Mutations in a nanobody modelled against a Bacteroidales nicotinamidase

Target, nicotinamidase from Bacteroidales: MRRMLLIVDPQYDFITGSLAVAGAEEAMNSLANYITESDGKYEVKVLTADSHPANHMSFVENGGLWNAHCIEGTPGAAIWQPVMRALISTQGDTILLKKGTDTATEEYSIFKNSDAAVRIKEIIRRHGIDIIDLCGIAGDVCVLDTLNDGRRLFGDGMFNVLADYSPSIDGGAPLQSAINSLQEKGR

Starting nanobody, numbered sequentially along the chain: QVQLVESGGGLVQAGGSLRLSCAASESLLILDTVGWFRQAPGPEREFVATIYISIGLAYYRNSVKGRFTISRDNAKNTVYLQMNNMKPEDTAVYYCAASNRGLTRSDERYDYWGQGTQVTVSS

Here is the predicted structure of the unmutated complex.
């Protein structure tokens, strides 16, 4: 079984910064421990990151819903250090894919970014990936949107959600429903 | 290329309820966001509510929070606006709109618009 780890947006602004998600610091520290303990399990480890221009459409001042966050070149956009250290100290290449770089477009799911989607398809093909372990921030927003897109592109059998490492902004019930749906169809 | 058709508008007494429907000509799953805007005589068109289709994340104008609920039924390609405890200031033409540019309150980022349905709340 050849596995990819896909970690959504493990960034400072979602953990301790302008859009901190309840429980995210504890969950991302636990994820870092999991990565270290799971050394050798993953053929490839992929991160996604919001990387917004300063005037991005998603910000409240520009008609969006969110406080300004993950602005390119700022500390808030950086990957959470314990997670990054765990990734560089373990086997398998680490690949970072940015999203949300166009001022006029919101991309919760990495698959909404056409260049990134092409890269992920190629990674899957080249490494013969059978399973994608998916986690990150927020479980009921960007993780869920990524799961929904990924299921459409690759089928339900491709995805396994690491719910313990997927903290949610509103309790996570929609993510749990999607997980349950995968298990029902996989039967 | 997506057509949106509103229905369910009409007269209602203050304190009453009304449900608007927005039927899409295509699967909702090809859309990021569907929202409701309204326009009363004189004032500019204002945001009411919006929903990100894929994950069901909803957002509301402050004056309607707790009274209005936006929802979607992907099987029927329909988005609903349930309006409870209605007030005379809710009187307006209500428009359904859709966007593929993400979740937004800004009407200029919505690319597809319905023709509108009149809602009148009598006091």
């Amino acid at each position: 079984m050849r596995r990819m780890l896909l970690i959504v947006d493990p960034q400072y602004d979602f953990i301790t910064g302008s859009l901190a998600v309840a429980g995210a610091e504890e969950a991302m520290n636990s994820l870092a421990n999991y990565i270290t303990e799971s050394d050798g399990k993953y053929e490839v480890k992929v991160l996604t990151a919001d990387s917004h221009p300063a005037n991005h459409m998603s910000f409240v001042e520009n008609g969006g819903l969110w406080n300004a966050h993950c602005i390119e070149g700022t500390p808030g956009a950086a990957i959470w250090q314990p997670v990054m250290r765990a990734l560089i100290s373990t086997q398998g290449d680490t690949i970072l894919l940015k999203k949300g770089t166009d001022t006029a477009t919101e991309e919760y799911s990495i698959f909404k970014n056409s260049d990134a989607a092409v890269r992920i398809k190629e990674i899957i093909r080249r490494h013969g990936i059978d399973i994608i372990d998916l986690c990150g921030i927020a479980g009921d927003v960007c993780v869920l949107d990524t799961l929904n897109d990924g299921r459409r592109l690759f089928g339900d059998g491709m995805f396994n959600v690491l719910a313990d490492y997927s903290p949610s902004i509103d309790g996570g019930a929609p993510l749990q429903s999607a997980i349950n749906s995968l298990q029902e169809k996989g039967r | 290329q997506v057509q949106l058709v509103e229905s369910g508008g009409g007269l209602v007494q203050a304190g009453g309820s009304l449900r608007l429907s927005c039927a899409a000509s295509e699967s909702l799953l090809i859309l990021d966001t569907v929202g409701w805007f309204r326009q009363a005589p004189g004032p500019e068109r204002e945001f009411v509510a919006t929903i990100y289709i894929s994950i069901g994340l909803a957002y509301y104008r402050n004056s309607v929070k707790g009274r209005f609920t936006i929802s979607r039924d992907n099987a029927k390609n329909t988005v609903y606006l349930q309006m409870n405890n209605m007030k005379p200031e809710d009187t307006a033409v209500y428009y359904c709109a859709a966007s593929n540019r993400g979740l937004t309150r800004s009407d200029e980022r919505y690319d597809y618009w319905g023709q509108g349905t009149q809602v009148t709340v009598s006091s």

All structures and binding effects described here are computed, not measured.

1. The first mutant is T33S/Y52N. Binder T33, in CDR1, has no stable contact, while Y52, in CDR2, packs against target Y108 and D145 and hydrogen-bonds to D145. Bearing these substitutions, the binder is predicted to bind much more strongly and becomes the incumbent. S33 remains free, and N52 keeps the D145 bond. The pose shifts: binder D32 gains a salt bridge to target K112, and binder L29 a backbone bond to target R152, while a few contacts elsewhere lapse. The smaller residue at 52 may permit this reseating, though the mutations are not separated here.

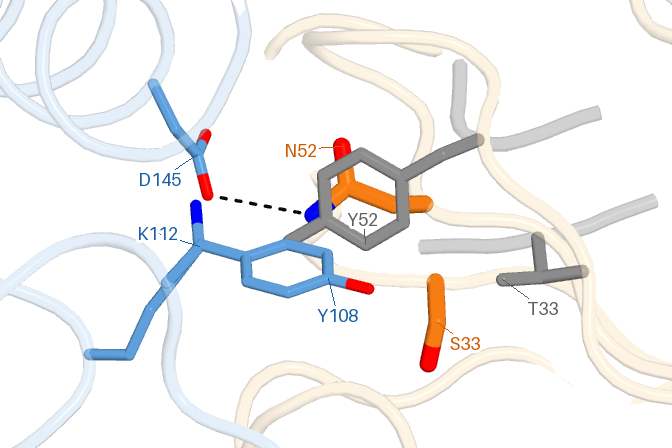
T33S/Y52N with target Y108, K112 and D145, showing old side chains in gray, new ones in orange and target residues in blue. Each close-up shows one of several predicted models, with close polar atoms joined by dashes; the discussion ignores those that don't recur across predictions.

2. In I55L/L103I, the original I55 of CDR2 lies against target Y108, V141, L144 and D145, and L103 of CDR3 packs on target E106 and shares a backbone hydrogen bond with it. The pair is predicted to be unfavorable for binding and is dropped. Both replacements keep these contacts, and I103 adds target Y108, but binder N52 loses target D145 and binder L57 loses target W66 and V141. Altered branching may unsettle CDR2.

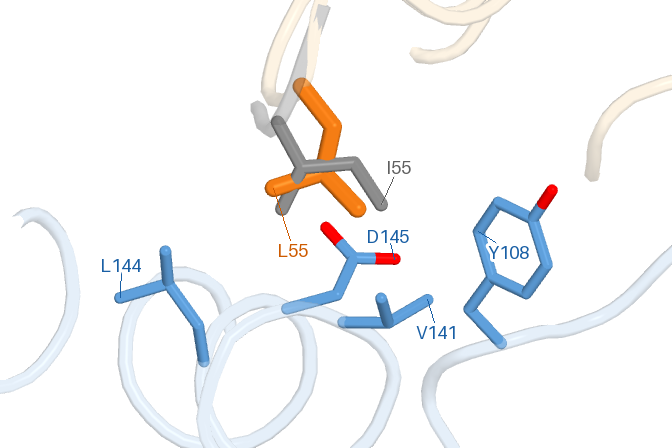
I55L with target Y108, V141, L144 and D145.

3. L103E changes that same leucine beside target E106. Its computed effect on binding is favorable, and it joins the incumbent. E103 preserves the backbone bond and now packs on target Y108, although it approaches the like charge of target D145. A flexible, polar side chain may fit here more comfortably, but the contacts do not fully explain the gain.

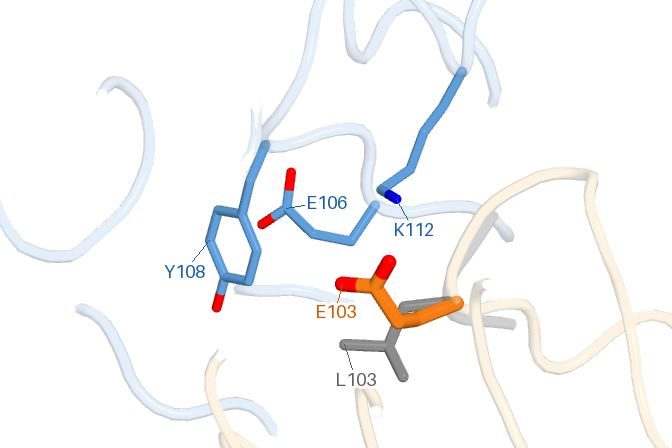
L103E with target E106, Y108 and K112.

4. L57I/Y59R alters CDR2. In the incumbent, L57 rests on target L65, W66 and Y108, while Y59 packs against target M57, S58, G64, L65 and E106 and hydrogen-bonds to W66, E106 and Y108. Under these mutations, predicted binding is far worse, and neither is kept. I57 touches only target V141; R59 retains target M57 and forms a salt bridge with E106. An ion pair probably cannot replace the lost packing and hydrogen bonds.

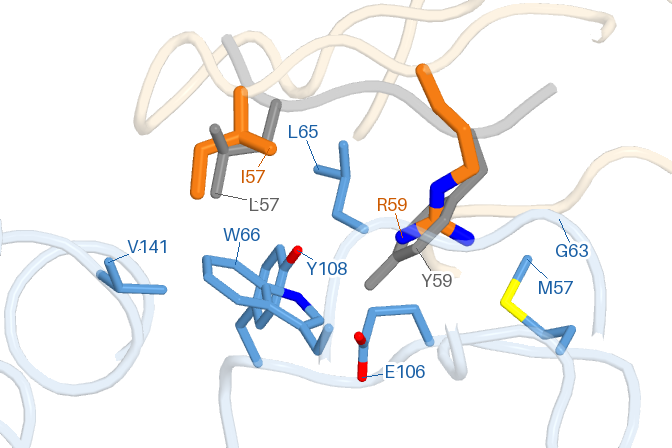
L57I/Y59R with target M57, L65, W66, E106, Y108 and V141.

5. S106L/D107E lies in CDR3, where S106 grazes target A104 and D107 has no lasting contact. With both substitutions, the binder is expected to bind more strongly, and both are carried forward. Binder L106 packs on target A104, while binder E107 stays free. Added nonpolar contact is a plausible cause, though leucine is not tested alone.

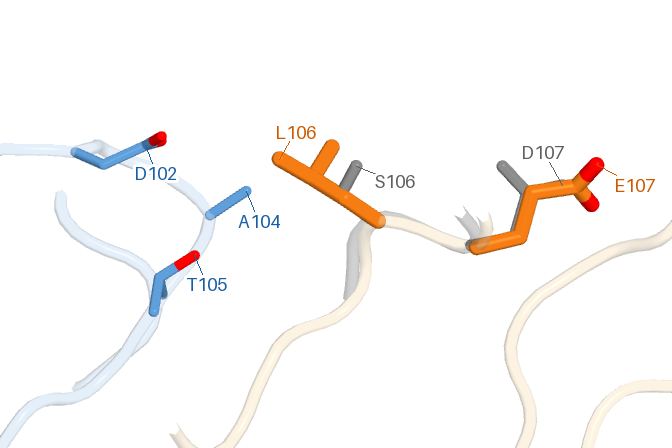
S106L/D107E with target D102, A104 and T105.

6. N52Y/E103L restores two starting residues. Binder N52 bonds to target D145, and binder E103 packs on target E106 and Y108, with a backbone bond to E106. The pair is predicted to be highly unfavorable and is discarded. Y52 touches only target Y108, and L103 moves to target L65. The pose shifts, recovering several starting contacts but breaking the salt bridge from binder D32 to target K112. This suggests that the two positions help determine how the nanobody sits.

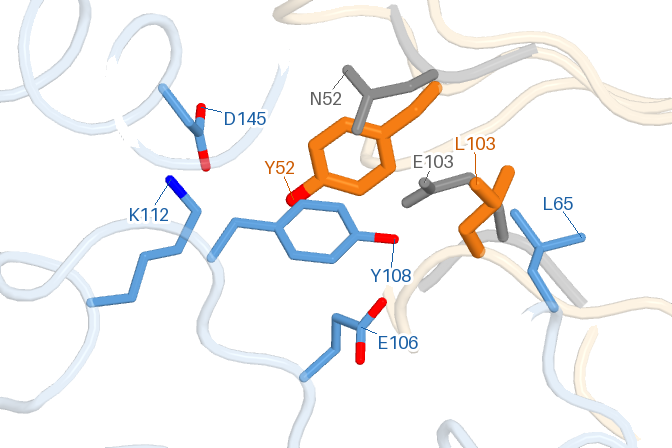
N52Y/E103L with target L65, E106, Y108, K112 and D145, the old binder superposed on the new pose.

7. N52Y alone replaces the asparagine bonded to target D145. The modelled effect is unfavorable, and N52 stays. Tyrosine packs on target Y108, K112 and D145 and hydrogen-bonds to K112 and D145, yet binder D32 loses a salt bridge to target R152, and binder L57 leaves target V141. The ring apparently gains contacts at its neighbors' expense. The larger loss in mutant 6 implies that E103 also contributes.

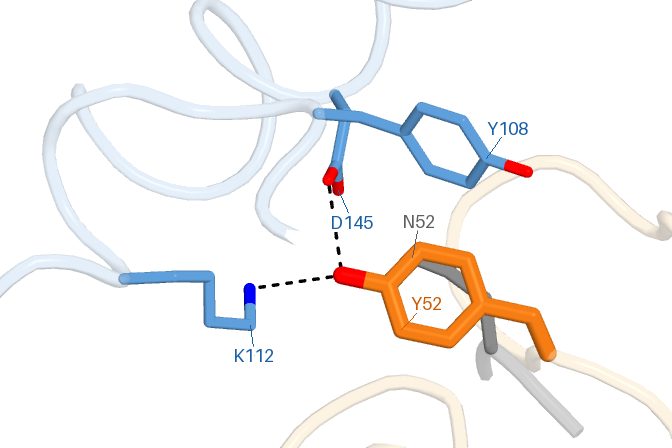
N52Y with target Y108, K112 and D145.

8. G102D/L106Q returns to CDR3, where G102 brushes target T105, E106 and K112, and L106 packs on target A104. Under this pair, computed binding is worse, and the incumbent stands. Binder Q106 keeps the A104 contact. Binder D102 bonds to the backbone of target Y108 and S109 and forms a salt bridge with K112, but lies near acidic D145. Binder N52 and Y59 lose hydrogen bonds. Crowding or repulsion may be responsible, although the glutamine could share the cost.

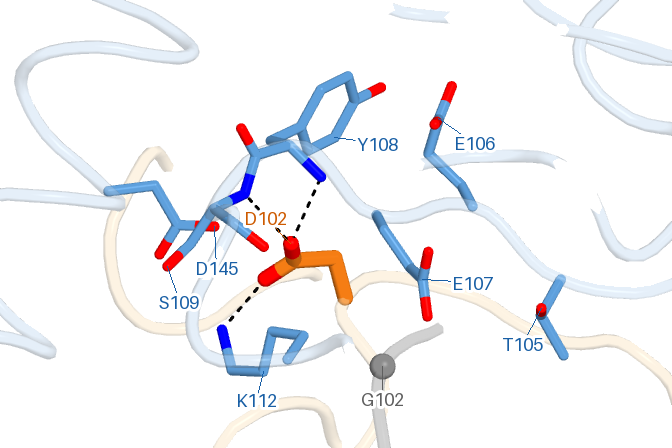
G102D with target E106, Y108, S109, K112 and D145.

9. In L57V/Y59Q, the outgoing leucine contacts target L65, W66, Y108 and V141, and the tyrosine has the network described for mutant 4. Bearing these substitutions, the binder is predicted to bind less strongly, so both are dropped. V57 retains only target Y108, and Q59 only target L65. The smaller side chains probably leave this partly aromatic surface poorly covered.

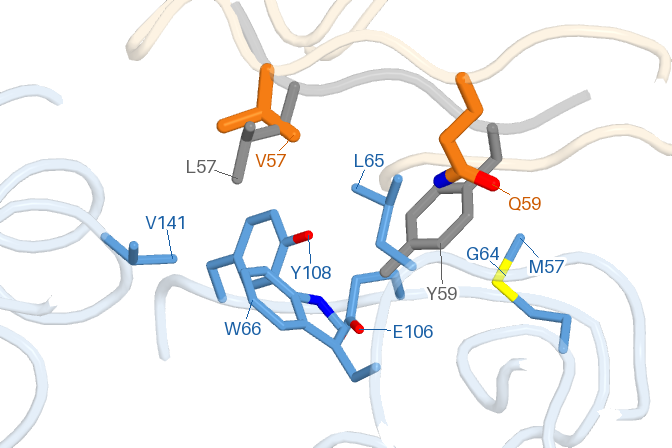
L57V/Y59Q with target M57, L65, W66, E106, Y108 and V141.

10. D32R/R101G spans CDR1 and CDR3. Binder D32 forms salt bridges with target K112 and R152 but sits near acidic D149; binder R101 only skims target T105 and K112. The combination is predicted to favor binding and becomes the incumbent. R32 hydrogen-bonds to the backbone of target E106 and packs on K112 despite their like charges, while G101 makes a backbone-to-backbone bond with E106. These bonds may outweigh the lost salt bridges, though neither mutation can be credited separately.

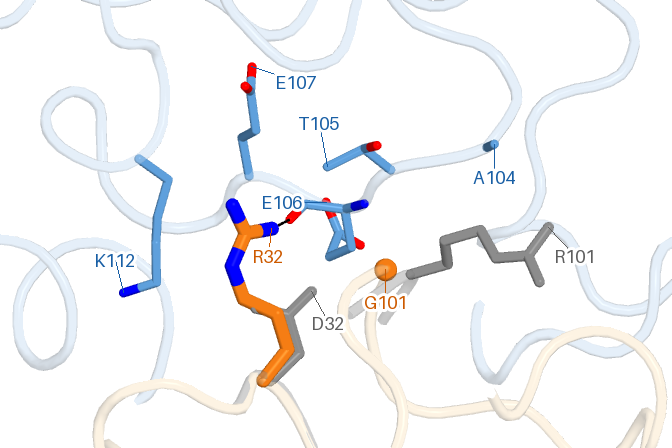
D32R/R101G with target T105, E106 and K112, the old binder superposed on the new pose.

11. S54L/R109A replaces a CDR2 serine that hydrogen-bonds to target D145 and N148 and a CDR3 arginine that packs on target M57. The expected effect is strongly unfavorable, and the mutant is set aside. L54 packs on target L144 and N148 without hydrogen bonds, and A109 makes no persistent contact. Losing the hydroxyl, uncovering M57, or both could account for the decline.

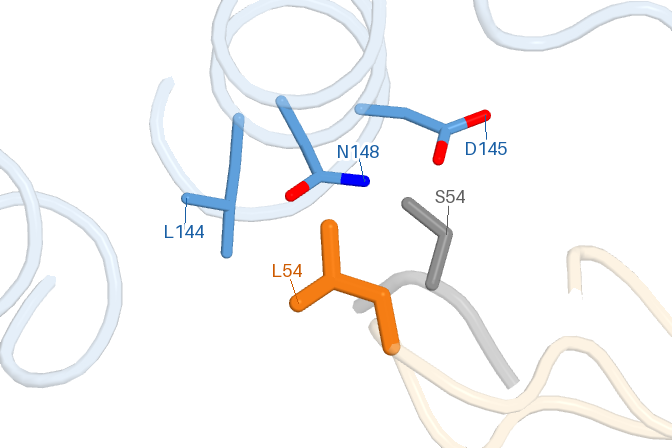
S54L with target L144, D145 and N148.

12. G101N/E103T changes the binder glycine bonded to target E106 and the glutamate that now packs on target L65 and Y108 and hydrogen-bonds to Y108. Under these mutations, predicted binding is essentially unaffected, and the incumbent remains. N101 keeps the backbone bond, while T103 retains target L65 and trades Y108 for a backbone bond to E106. Main-chain bonding may matter more here than side-chain identity.

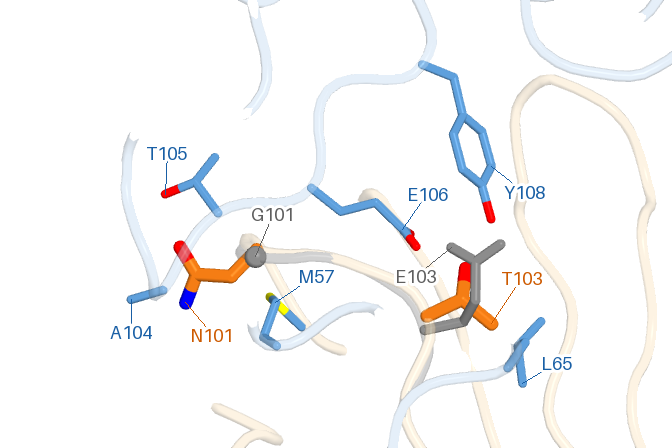
G101N/E103T with target L65, E106 and Y108.

13. L57F enlarges the binder leucine, which now rests on target W66. With this substitution, the binder is modelled to bind about as strongly as before, and L57 is retained. Phenylalanine covers both target L65 and W66. The site seems to accept a larger hydrophobic group without rewarding it.

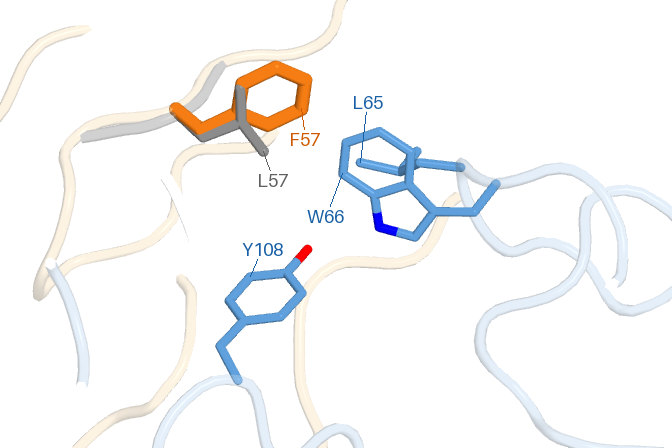
L57F with target L65, W66 and Y108.

14. In R32W/L106V, the outgoing arginine contacts target E106 and K112, and the leucine now lies against target N62 and G63. The pair is predicted to be roughly neutral and is not adopted. W32 packs on target F111, K112, D149 and L153, whereas V106 only grazes target A104. Binder L29 regains its bond to target R152. Gains around CDR1 may offset the thinner CDR3 contact.

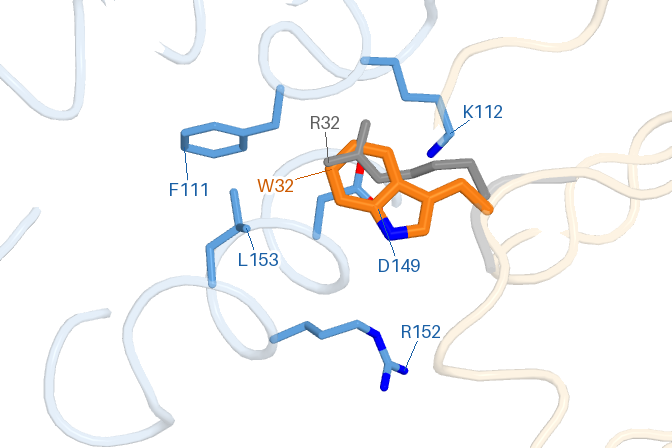
R32W with target F111, K112, D149, R152 and L153, the old binder superposed on the new pose.

15. E103I/R105N replaces the binder glutamate on target L65 and Y108 and an arginine that hydrogen-bonds to the backbone of target V60, G63 and G64. The computed effect is about neutral, leaving the incumbent in place. I103 makes a backbone bond to target E106, and N105 keeps the packing and backbone-to-backbone bond with target G63. The arginine's additional bonds appear dispensable in this combination.

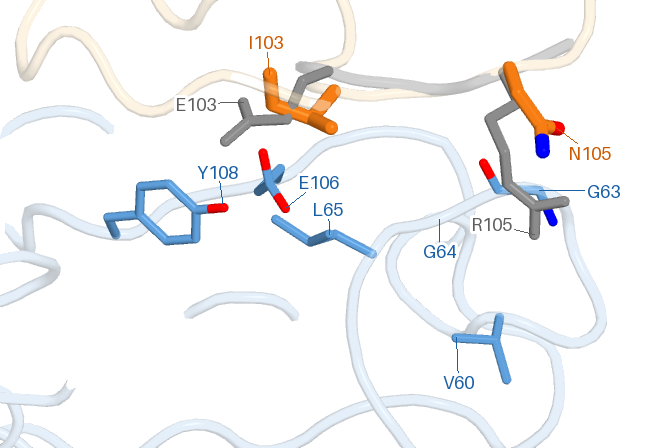
E103I/R105N with target V60, G63, G64, L65, E106 and Y108.

The best design is mutant 10, which carries D32R/T33S/Y52N/R101G/L103E/S106L/D107E. It has a confidently modelled interface and is predicted to bind far better than the starting nanobody.

Its sequence is: QVQLVESGGGLVQAGGSLRLSCAASESLLILRSVGWFRQAPGPEREFVATINISIGLAYYRNSVKGRFTISRDNAKNTVYLQMNNMKPEDTAVYYCAASNGGETRLEERYDYWGQGTQVTVSS

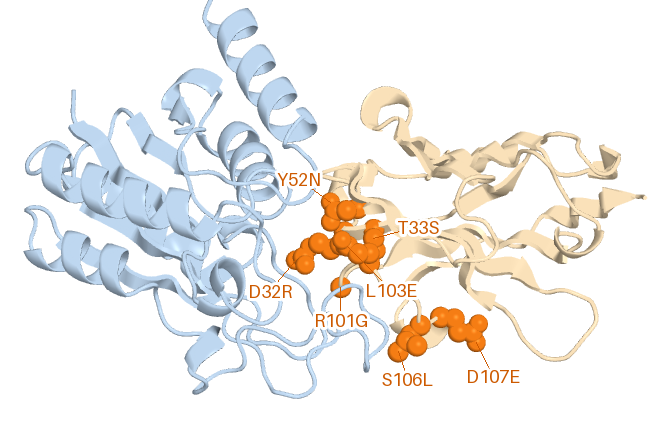
The final complex, with the target in pale blue, the binder in pale orange and side chains that differ from the start as orange spheres.

Against this target, the predictions favor a CDR2 that combines compact polar residues with hydrophobic cover. Binder position 52 prefers asparagine to tyrosine, S54 supplies hydrogen bonds to target D145 and N148, and I55 covers target Y108, V141 and L144. Binder position 57 accepts leucine or phenylalanine against target W66, with Y59 alongside on target L65.

In CDR3, the predictions favor backbone bonds to target E106 and G63, made through binder positions 101 and 105, where side chains can vary. Glutamate improves on leucine at binder position 103, although threonine and isoleucine are tolerated in paired mutants. Binder T104 and R109 cover target M57, and leucine suits binder position 106. In CDR1, position 32 accommodates arginine or tryptophan beside target K112.

The changes to avoid are tyrosine at binder position 52 and, on the evidence of paired mutants only, replacing L57 and Y59 together, removing S54 with R109, and combining I55L with L103I or G102D with L106Q. Extra contacts or a new salt bridge do not reliably improve predicted binding when neighboring residues lose their hold.